# Side-chain requirements of an antibody interface with a MerR family regulator

A site that mixes exposed hydrocarbon, charged side chains and accessible backbone poses a chemical problem: a binder must cover the nonpolar surface without leaving buried polar groups unpaired. The target here, a MerR family transcriptional regulator from Mycobacteriaceae, presents such a site, largely helical, with leucines and phenylalanines among lysines, serines and glycines.

The target sequence is: MSEYRLEDLARISGVSARNIRAYRERGLLDSPRRVGRSAYYGERHLAQLTAISQLLAKGFNSAHIAEFFAGLRSGKDLSEASGSTRRTGADQTHRRST

The binder is an antibody Fv whose heavy chain (HC) and light chain (LC) start as: VH: EVKLLESGPGLVQPSQTLSLTCTVSGFSLTSYAVSWVRQPPGKGLEWIAAIWLNGSADYNSALKSRLSINRDTSKSQVFLKMNSLQTEDTAIYFCTRLSIIPILPYWGPGTMVTVSS VL: DIQMTQSPPSLSASLGDKVTITCQASQDVGHLLAWYQQKPGKAPRQLIRYVSILVLGTPSRFSGSGSGRDFSFSISNVASEDIASYYCLQFNFPFTFGAGTKLEIK

Computed backbone of the complex, before any changes:
Amino acid sequence: MSEYRLEDLARISGVSARNIRAYRERGLLDSPRRVGRSAYYGERHLAQLTAISQLLAKGFNSAHIAEFFAGLRSGKDLSEASGSTRRTGADQTHRRST
Amino acid sequence: EVKLLESGPGLVQPSQTLSLTCTVSGFSLTSYAVSWVRQPPGKGLEWIAAIWLNGSADYNSALKSRLSINRDTSKSQVFLKMNSLQTEDTAIYFCTRLSIIPILPYWGPGTMVTVSS
Amino acid sequence: DIQMTQSPPSLSASLGDKVTITCQASQDVGHLLAWYQQKPGKAPRQLIRYVSILVLGTPSRFSGSGSGRDFSFSISNVASEDIASYYCLQFNFPFTFGAGTKLEIK
Repeated sequence: MSEYRLEDLARISGVSARNIRAYRERGLLDSPRRVGRSAYYGERHLAQLTAISQLLAKGFNSAHIAEFFAGLRSGKDLSEASGSTRRTGADQTHRRST
Repeated sequence: EVKLLESGPGLVQPSQTLSLTCTVSGFSLTSYAVSWVRQPPGKGLEWIAAIWLNGSADYNSALKSRLSINRDTSKSQVFLKMNSLQTEDTAIYFCTRLSIIPILPYWGPGTMVTVSS
Repeated sequence: DIQMTQSPPSLSASLGDKVTITCQASQDVGHLLAWYQQKPGKAPRQLIRYVSILVLGTPSRFSGSGSGRDFSFSISNVASEDIASYYCLQFNFPFTFGAGTKLEIK
């Protein structure tokens, strides 16, 4: 299992630790897995940082990027459920939480 | 109200340069991307180019050597140029508005371009 | 660029039938796929985004599924207003449309 501390994630992604923390605070990057006080990042965080970097380079802002990831998460939930009404209900629950 | 309208020459000869304009209203070119899509008569849709919020561009790789996309944000216009026209470039050309993904399908009505001697 | 192989190129259906259209991507595109409807002489209309999410105003008889490289689009209870061409679009930059499927009612 490939997991990274913040400093290693920054080195591998090319994104500064300061920017990674800023993206977390803005809700653009998923929370790390925690073991005690230690935070661990995985391959999905690296993919998110790649996408964030590409979108910022096109002039998109944090709200655009948040919308992109929200749509992607919703599509994954419904598509993996494949015709399940329970998964459709999760989408409706997502709407109500906002 | 979001609107897009294409304008172009209609008929052009092979080897000439196509120049198309998309005039937009109801949004700012610095807030939304604009894309060009074409459709040859009786055939499918082909994405050809986009100009992003910061003015950077992406192109269909098969056409890239012949294309340029630019804009004038103060005039709310996007421009597409295509060099070295061939008869296969005969198509309806649409401009579209994109946010970050094509989830809001605002399309112009399209403009027909015929490439014929 | 990512190629999209859409099939079949045409379909003939009776009213009330269920029809299914497929798209296969040359690379993994995750869930970055949409479906469009185009009626003759009109601009395309988005029906489905992110594989399976219906755009507002899309009738519930339309559905989509799949992930990665393999995607399906279905119309249940085909109606006369469904006469159109249908396209998938992958949007894992740069964008690529499938070749399209023409639906006719017999």

Numbering is sequential along each chain. All structures and outcomes described here are computed predictions, and none has been checked by experiment.

In the starting model, HC CDR-H2 meets target residues Ala57 to Phe60, CDR-H3 reaches target Phe68, and the LC extends along the helical surface to target Ser79. Each design is compared with the parent sequence, meaning the best one found up to that point.

## The hydrophobic centre and its flanks

HC Ile101Val with LC Leu32Thr is expected to enhance affinity. Both smaller side chains keep contact with target Phe68, although LC Thr32 no longer reaches target Leu72. The binder shifts, and LC Ser52 gains a hydrogen bond to the backbone of target Gly75. Reduced bulk may allow better seating, but neither replacement can be credited alone. Both enter the parent sequence.

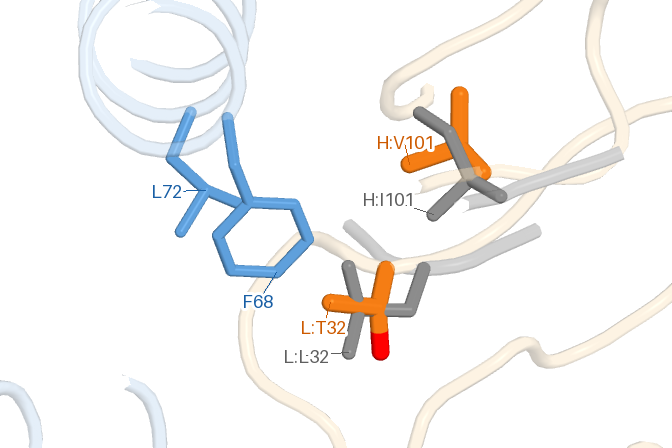
HC Ile101Val and LC Leu32Thr beside target Phe68 and Leu72, with old side chains gray, new ones orange and target residues blue. Throughout, dashed lines are the polar contacts of just the one model drawn; the description keeps to bonds found in a majority of the models.

Combining HC Asn54Asp with LC Leu54Arg gives a far poorer predicted binder. In the parent sequence, HC Asn54 hydrogen-bonds to the backbone of target Ala57 and Lys58, while LC Leu54 rests against target Arg86 and Arg87. The variant has no reliable modelled arrangement. Losing the amide donor or bringing arginine near other arginines could each be responsible.

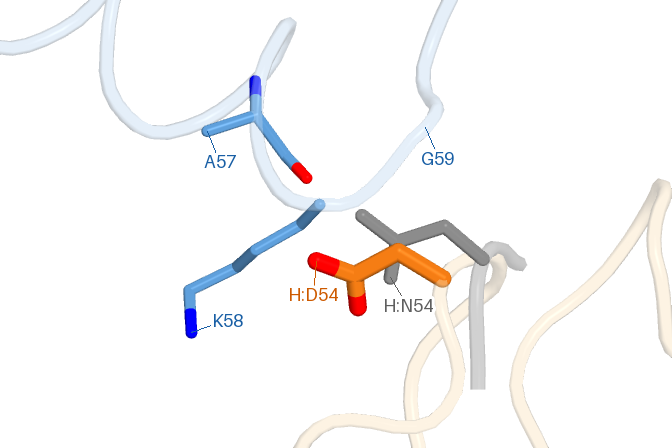
HC Asn54Asp with target Ala57, Lys58 and Gly59.

LC Tyr50Leu is predicted to weaken binding greatly. The tyrosine lies against target Phe68, Gly71 and Leu72 and hydrogen-bonds to the Phe68 backbone; leucine keeps only the Gly71 and Leu72 contacts. As the binder moves, LC Ser52 loses target Leu78 and LC Phe93 loses target Leu55. This position appears to need the reach of the ring, its hydroxyl, or both.

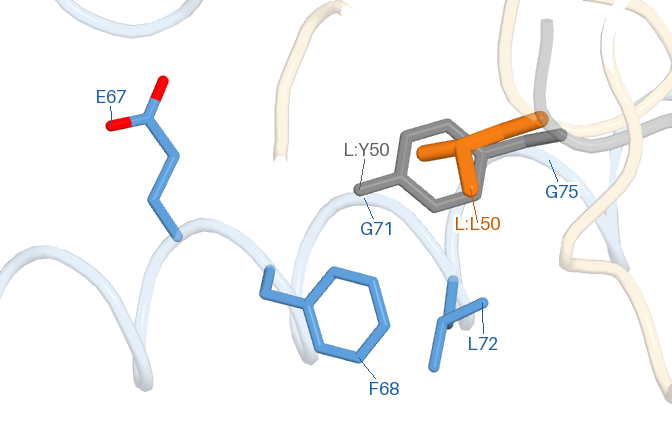
LC Tyr50Leu among target Glu67, Phe68, Gly71, Leu72 and Gly75.

## CDR-H2 and target Lys58

Together, HC Trp52Glu and HC Asp58Asn are expected to reduce affinity sharply. The tryptophan covers target Lys58 and Phe60, and the aspartate forms a salt bridge with that lysine. No dependable complex emerges for the variant. Lysine offers both a hydrocarbon stem and a charged tip, and a relocated carboxylate probably cannot replace the partners of both, though the two replacements are not separated.

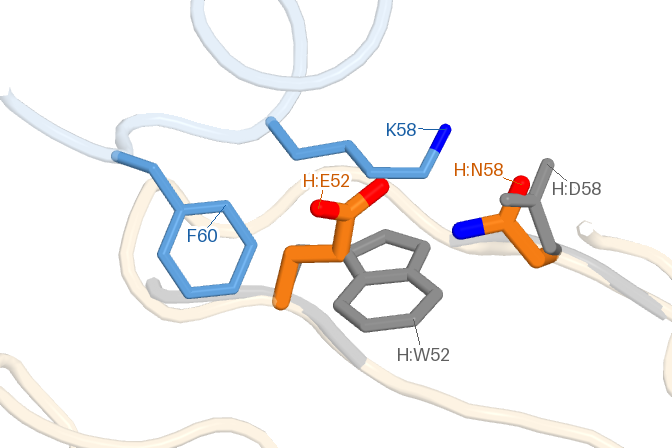
HC Trp52Glu and Asp58Asn, overlaid on the parent pose, with target Lys58 and Phe60.

The design carrying HC Ser56Asp is a much poorer predicted binder. Serine only grazes target Ala57 and Lys58; aspartate grazes Ala57 alone, and the binder shifts. These marginal contacts do not explain so large a loss, but they show that an acid placed near a lysine need not pair with it.

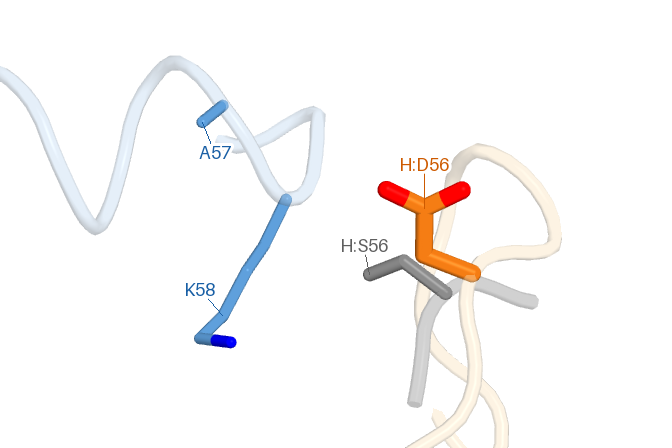
HC Ser56Asp near target Ala57 and Lys58.

## Around target Phe68

LC Thr32Ile with LC Phe91Tyr is predicted to weaken binding. Isoleucine keeps target Phe68 and adds Leu72, whereas the tyrosine only brushes the Phe68 against which phenylalanine packed. In the shifted complex, HC Val101 gains target Glu67 and LC Phe93 loses target Leu55. The new contacts apparently fail to compensate for looser aromatic packing.

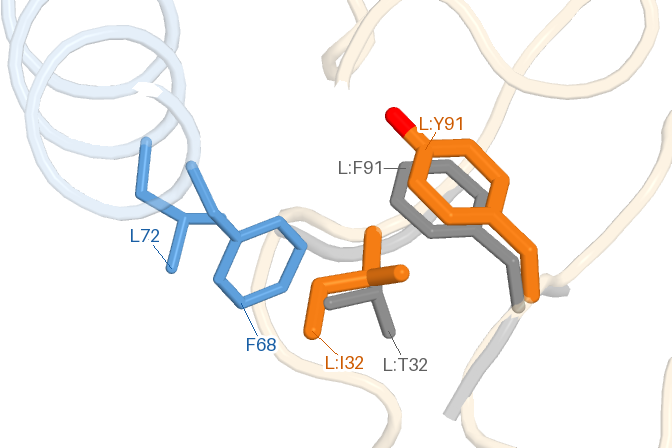
LC Thr32Ile and Phe91Tyr beside target Phe68 and Leu72.

Lower affinity is expected when the reversion HC Val101Ile accompanies LC Phe93Tyr. Although larger than valine, isoleucine makes less contact with target Phe68 as the binder moves. LC Phe93 had rested on target Leu55 and Lys58, but tyrosine finds no lasting partner. Crowding from the extra methylene or the cost of burying a hydroxyl could account for this.

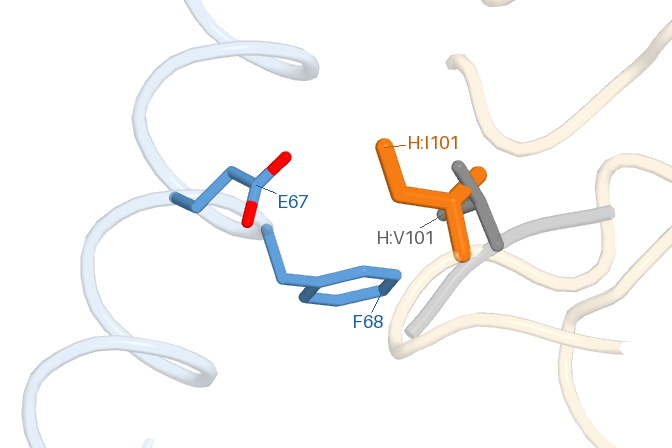
HC Val101Ile with target Glu67 and Phe68.

## CDR-L1 and the opposite edge of the site

LC His31Met is predicted to strengthen binding. Histidine touches only target Lys76 in the parent sequence, while methionine spans target Leu72, Gly75 and Lys76. Its flexible, nonpolar chain probably follows this helical surface better than a rigid, polar ring. The replacement is carried forward.

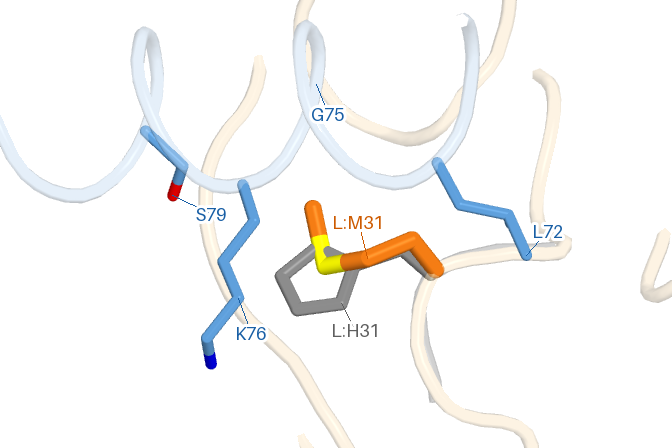
LC His31Met beside target Leu72, Gly75, Lys76 and Ser79.

Pairing HC Leu53Phe with LC Met31His produces a far poorer predicted binder. HC Leu53 lies against target Gly59 and Phe60 and shares a backbone hydrogen bond with target Lys58; the variant cannot be placed with confidence. Restoring histidine undoes the preceding gain, and phenylalanine may also crowd the target loop, although its own effect is unresolved.

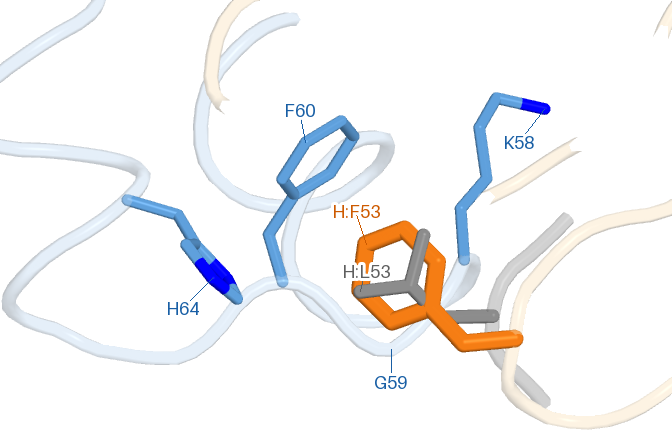
HC Leu53Phe with target Lys58, Gly59, Phe60 and His64.

LC Met31Asp with LC Phe91Val is expected to reduce affinity severely. The design removes both the methionine spanning target Leu72, Gly75 and Lys76 and a ring touching target Phe68, and it yields no trustworthy complex. Despite the nearby lysine, aspartate may be ill suited to a surface engaged through packing, and valine may be too short.

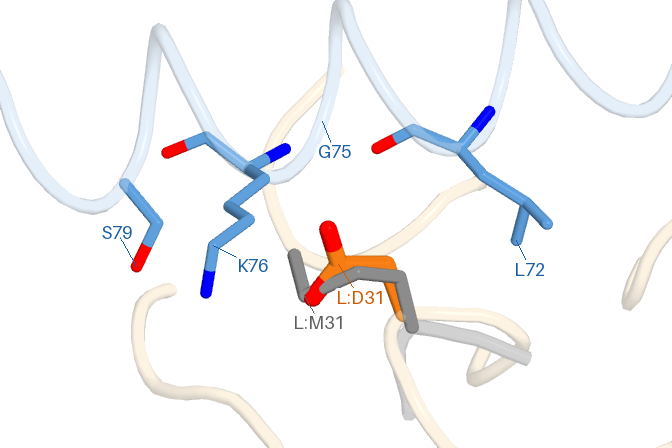
LC Met31Asp, overlaid on the parent pose, with target Leu72, Gly75, Lys76 and Ser79.

## The periphery in CDR-H1 and CDR-L3

With HC Ser31Gly and LC Pro94Leu, the design is a better predicted binder. Neither position contacts the target consistently before or after, and LC Phe93 loses its contact with target Lys58, so the contacts do not explain the gain. Both replacements allow more backbone freedom, which might help the loops settle. Both join the parent sequence.

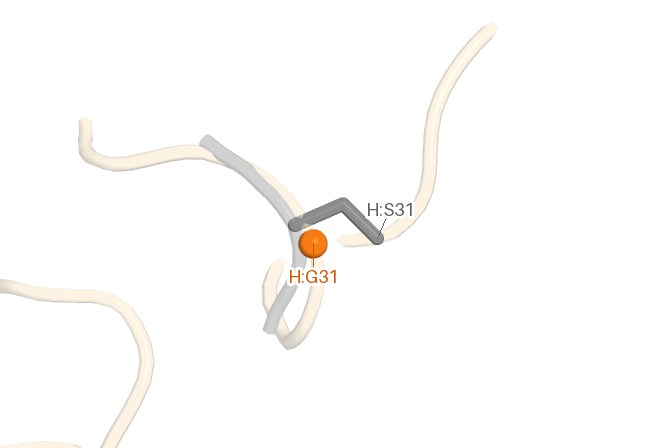
HC Ser31Gly, with no target residue near enough to be drawn.

## The CDR-H2 and CDR-L2 edges

HC Asn54Leu is predicted to weaken binding markedly. Asparagine's hydrogen bonds to the backbone of target Ala57 and Lys58 disappear, leaving leucine against target Gly59 alone. The binder shifts, with HC Ile100 gaining target Phe60 and LC Phe93 losing target Gln54. Because the two side chains are broadly similar in shape, this single replacement suggests that the polar amide helps hold the loops together.

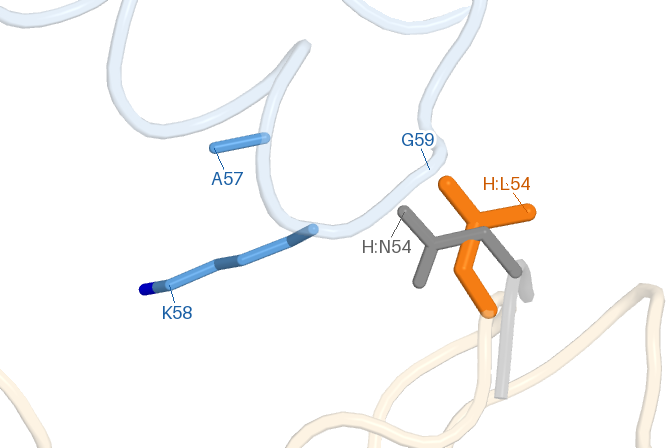
HC Asn54Leu beside target Ala57, Lys58 and Gly59.

HC Asn54Arg together with HC Ile100Leu is expected to reduce affinity. Arginine keeps target Gly59 but exchanges asparagine's hydrogen bonds for one to the backbone of target Leu56. HC Leu100 retains target His64 and loses Glu67. Keeping a hydrogen-bond donor may explain why the loss is smaller than with HC Asn54Leu, although the second replacement clouds the comparison.

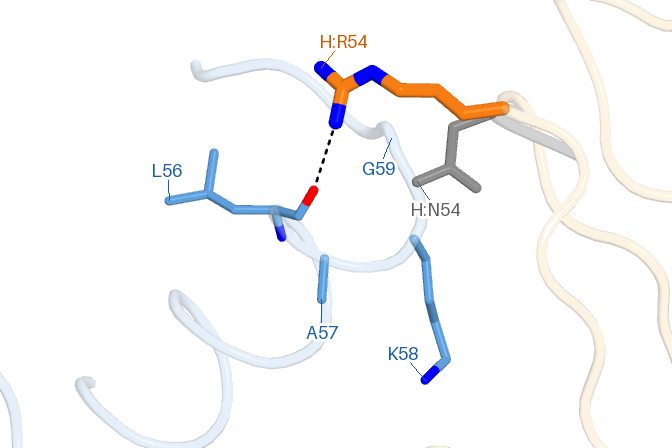
HC Asn54Arg with target Leu56, Ala57, Lys58 and Gly59.

The combination of LC Ile53Asn and LC Phe91Leu is a poorer predicted binder. Isoleucine packs against target Ser74 and Gly75, whereas asparagine hydrogen-bonds to Ser74 and the Gly75 backbone. LC position 91 gives up its faint contact with target Phe68. Elsewhere, HC Asp58 loses its salt bridge to target Lys58, and LC Phe93 loses target Gln54. The new hydrogen bonds, which must compete with water, seem not to repay these losses.

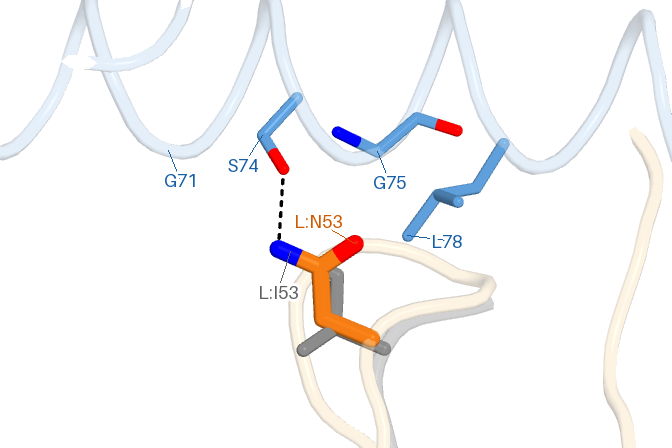
LC Ile53Asn among target Gly71, Ser74, Gly75 and Leu78.

For HC Asn54Pro with HC Ile100Leu, binding is predicted to weaken greatly. The parent residues engage target Ala57 to Gly59 and target His64 and Glu67, respectively, but the variant's placement is uncertain. Proline lacks both a side-chain amide and a backbone NH, and it constrains the loop. Since the arginine design also carries HC Ile100Leu, proline appears the less tolerated of the two at HC position 54.

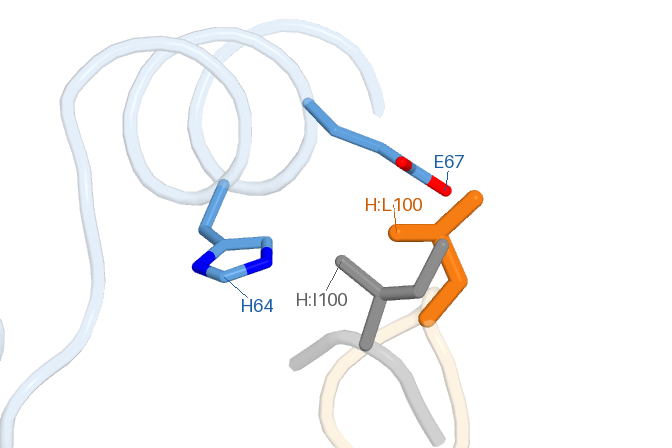
HC Ile100Leu, overlaid on the parent pose, with target His64 and Glu67.

## The interface as a whole

The best design carries HC Ser31Gly and Ile101Val with LC His31Met, Leu32Thr and Pro94Leu. It is a far better predicted binder than the starting Fv, and its interface is modelled with confidence.

Its sequence is: VH: EVKLLESGPGLVQPSQTLSLTCTVSGFSLTGYAVSWVRQPPGKGLEWIAAIWLNGSADYNSALKSRLSINRDTSKSQVFLKMNSLQTEDTAIYFCTRLSIVPILPYWGPGTMVTVSS VL: DIQMTQSPPSLSASLGDKVTITCQASQDVGMTLAWYQQKPGKAPRQLIRYVSILVLGTPSRFSGSGSGRDFSFSISNVASEDIASYYCLQFNFLFTFGAGTKLEIK

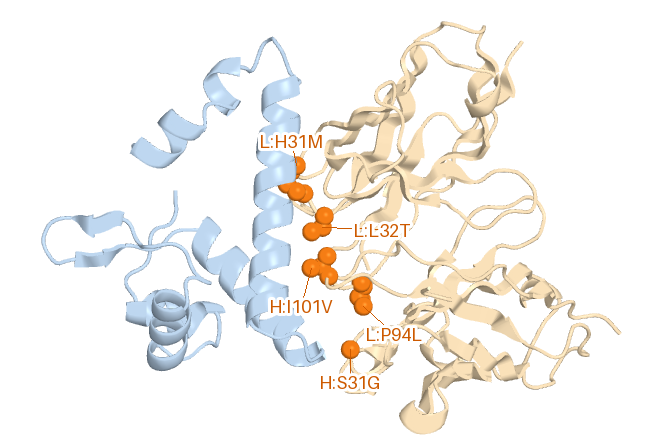
The whole final complex, with the target pale blue, the binder pale orange and side chains that differ from the start as orange spheres.

Around target Ala57 to Phe60, the predictions favor a combination of packing and precisely placed polar groups: aromatic HC Trp52, aliphatic HC Leu53, the amide of HC Asn54 against the backbone, and acidic HC Asp58 paired with target Lys58. Of these, only HC Asn54 is tested in isolation.

Around target Phe68, they favor compact HC Val101 and LC Thr32 alongside the rings of LC Tyr50 and Phe93. HC Pro102 adds packing against target Leu55 and Phe68, and HC Ile100 against target His64 and Glu67. Toward target Leu72 to Ser79, they favor flexible, nonpolar LC Met31, accompanied by packing from LC Ile53 and hydrogen bonds from LC Ser52 and Gly66.

The predictions argue against adding acids merely because a target lysine is near, replacing HC Asn54, or shortening LC Tyr50 to leucine. Designs altering LC Phe91 or Phe93 also fare worse, always in company with another replacement. At this site, a new contact appears to be worth little when it comes at the expense of established ones.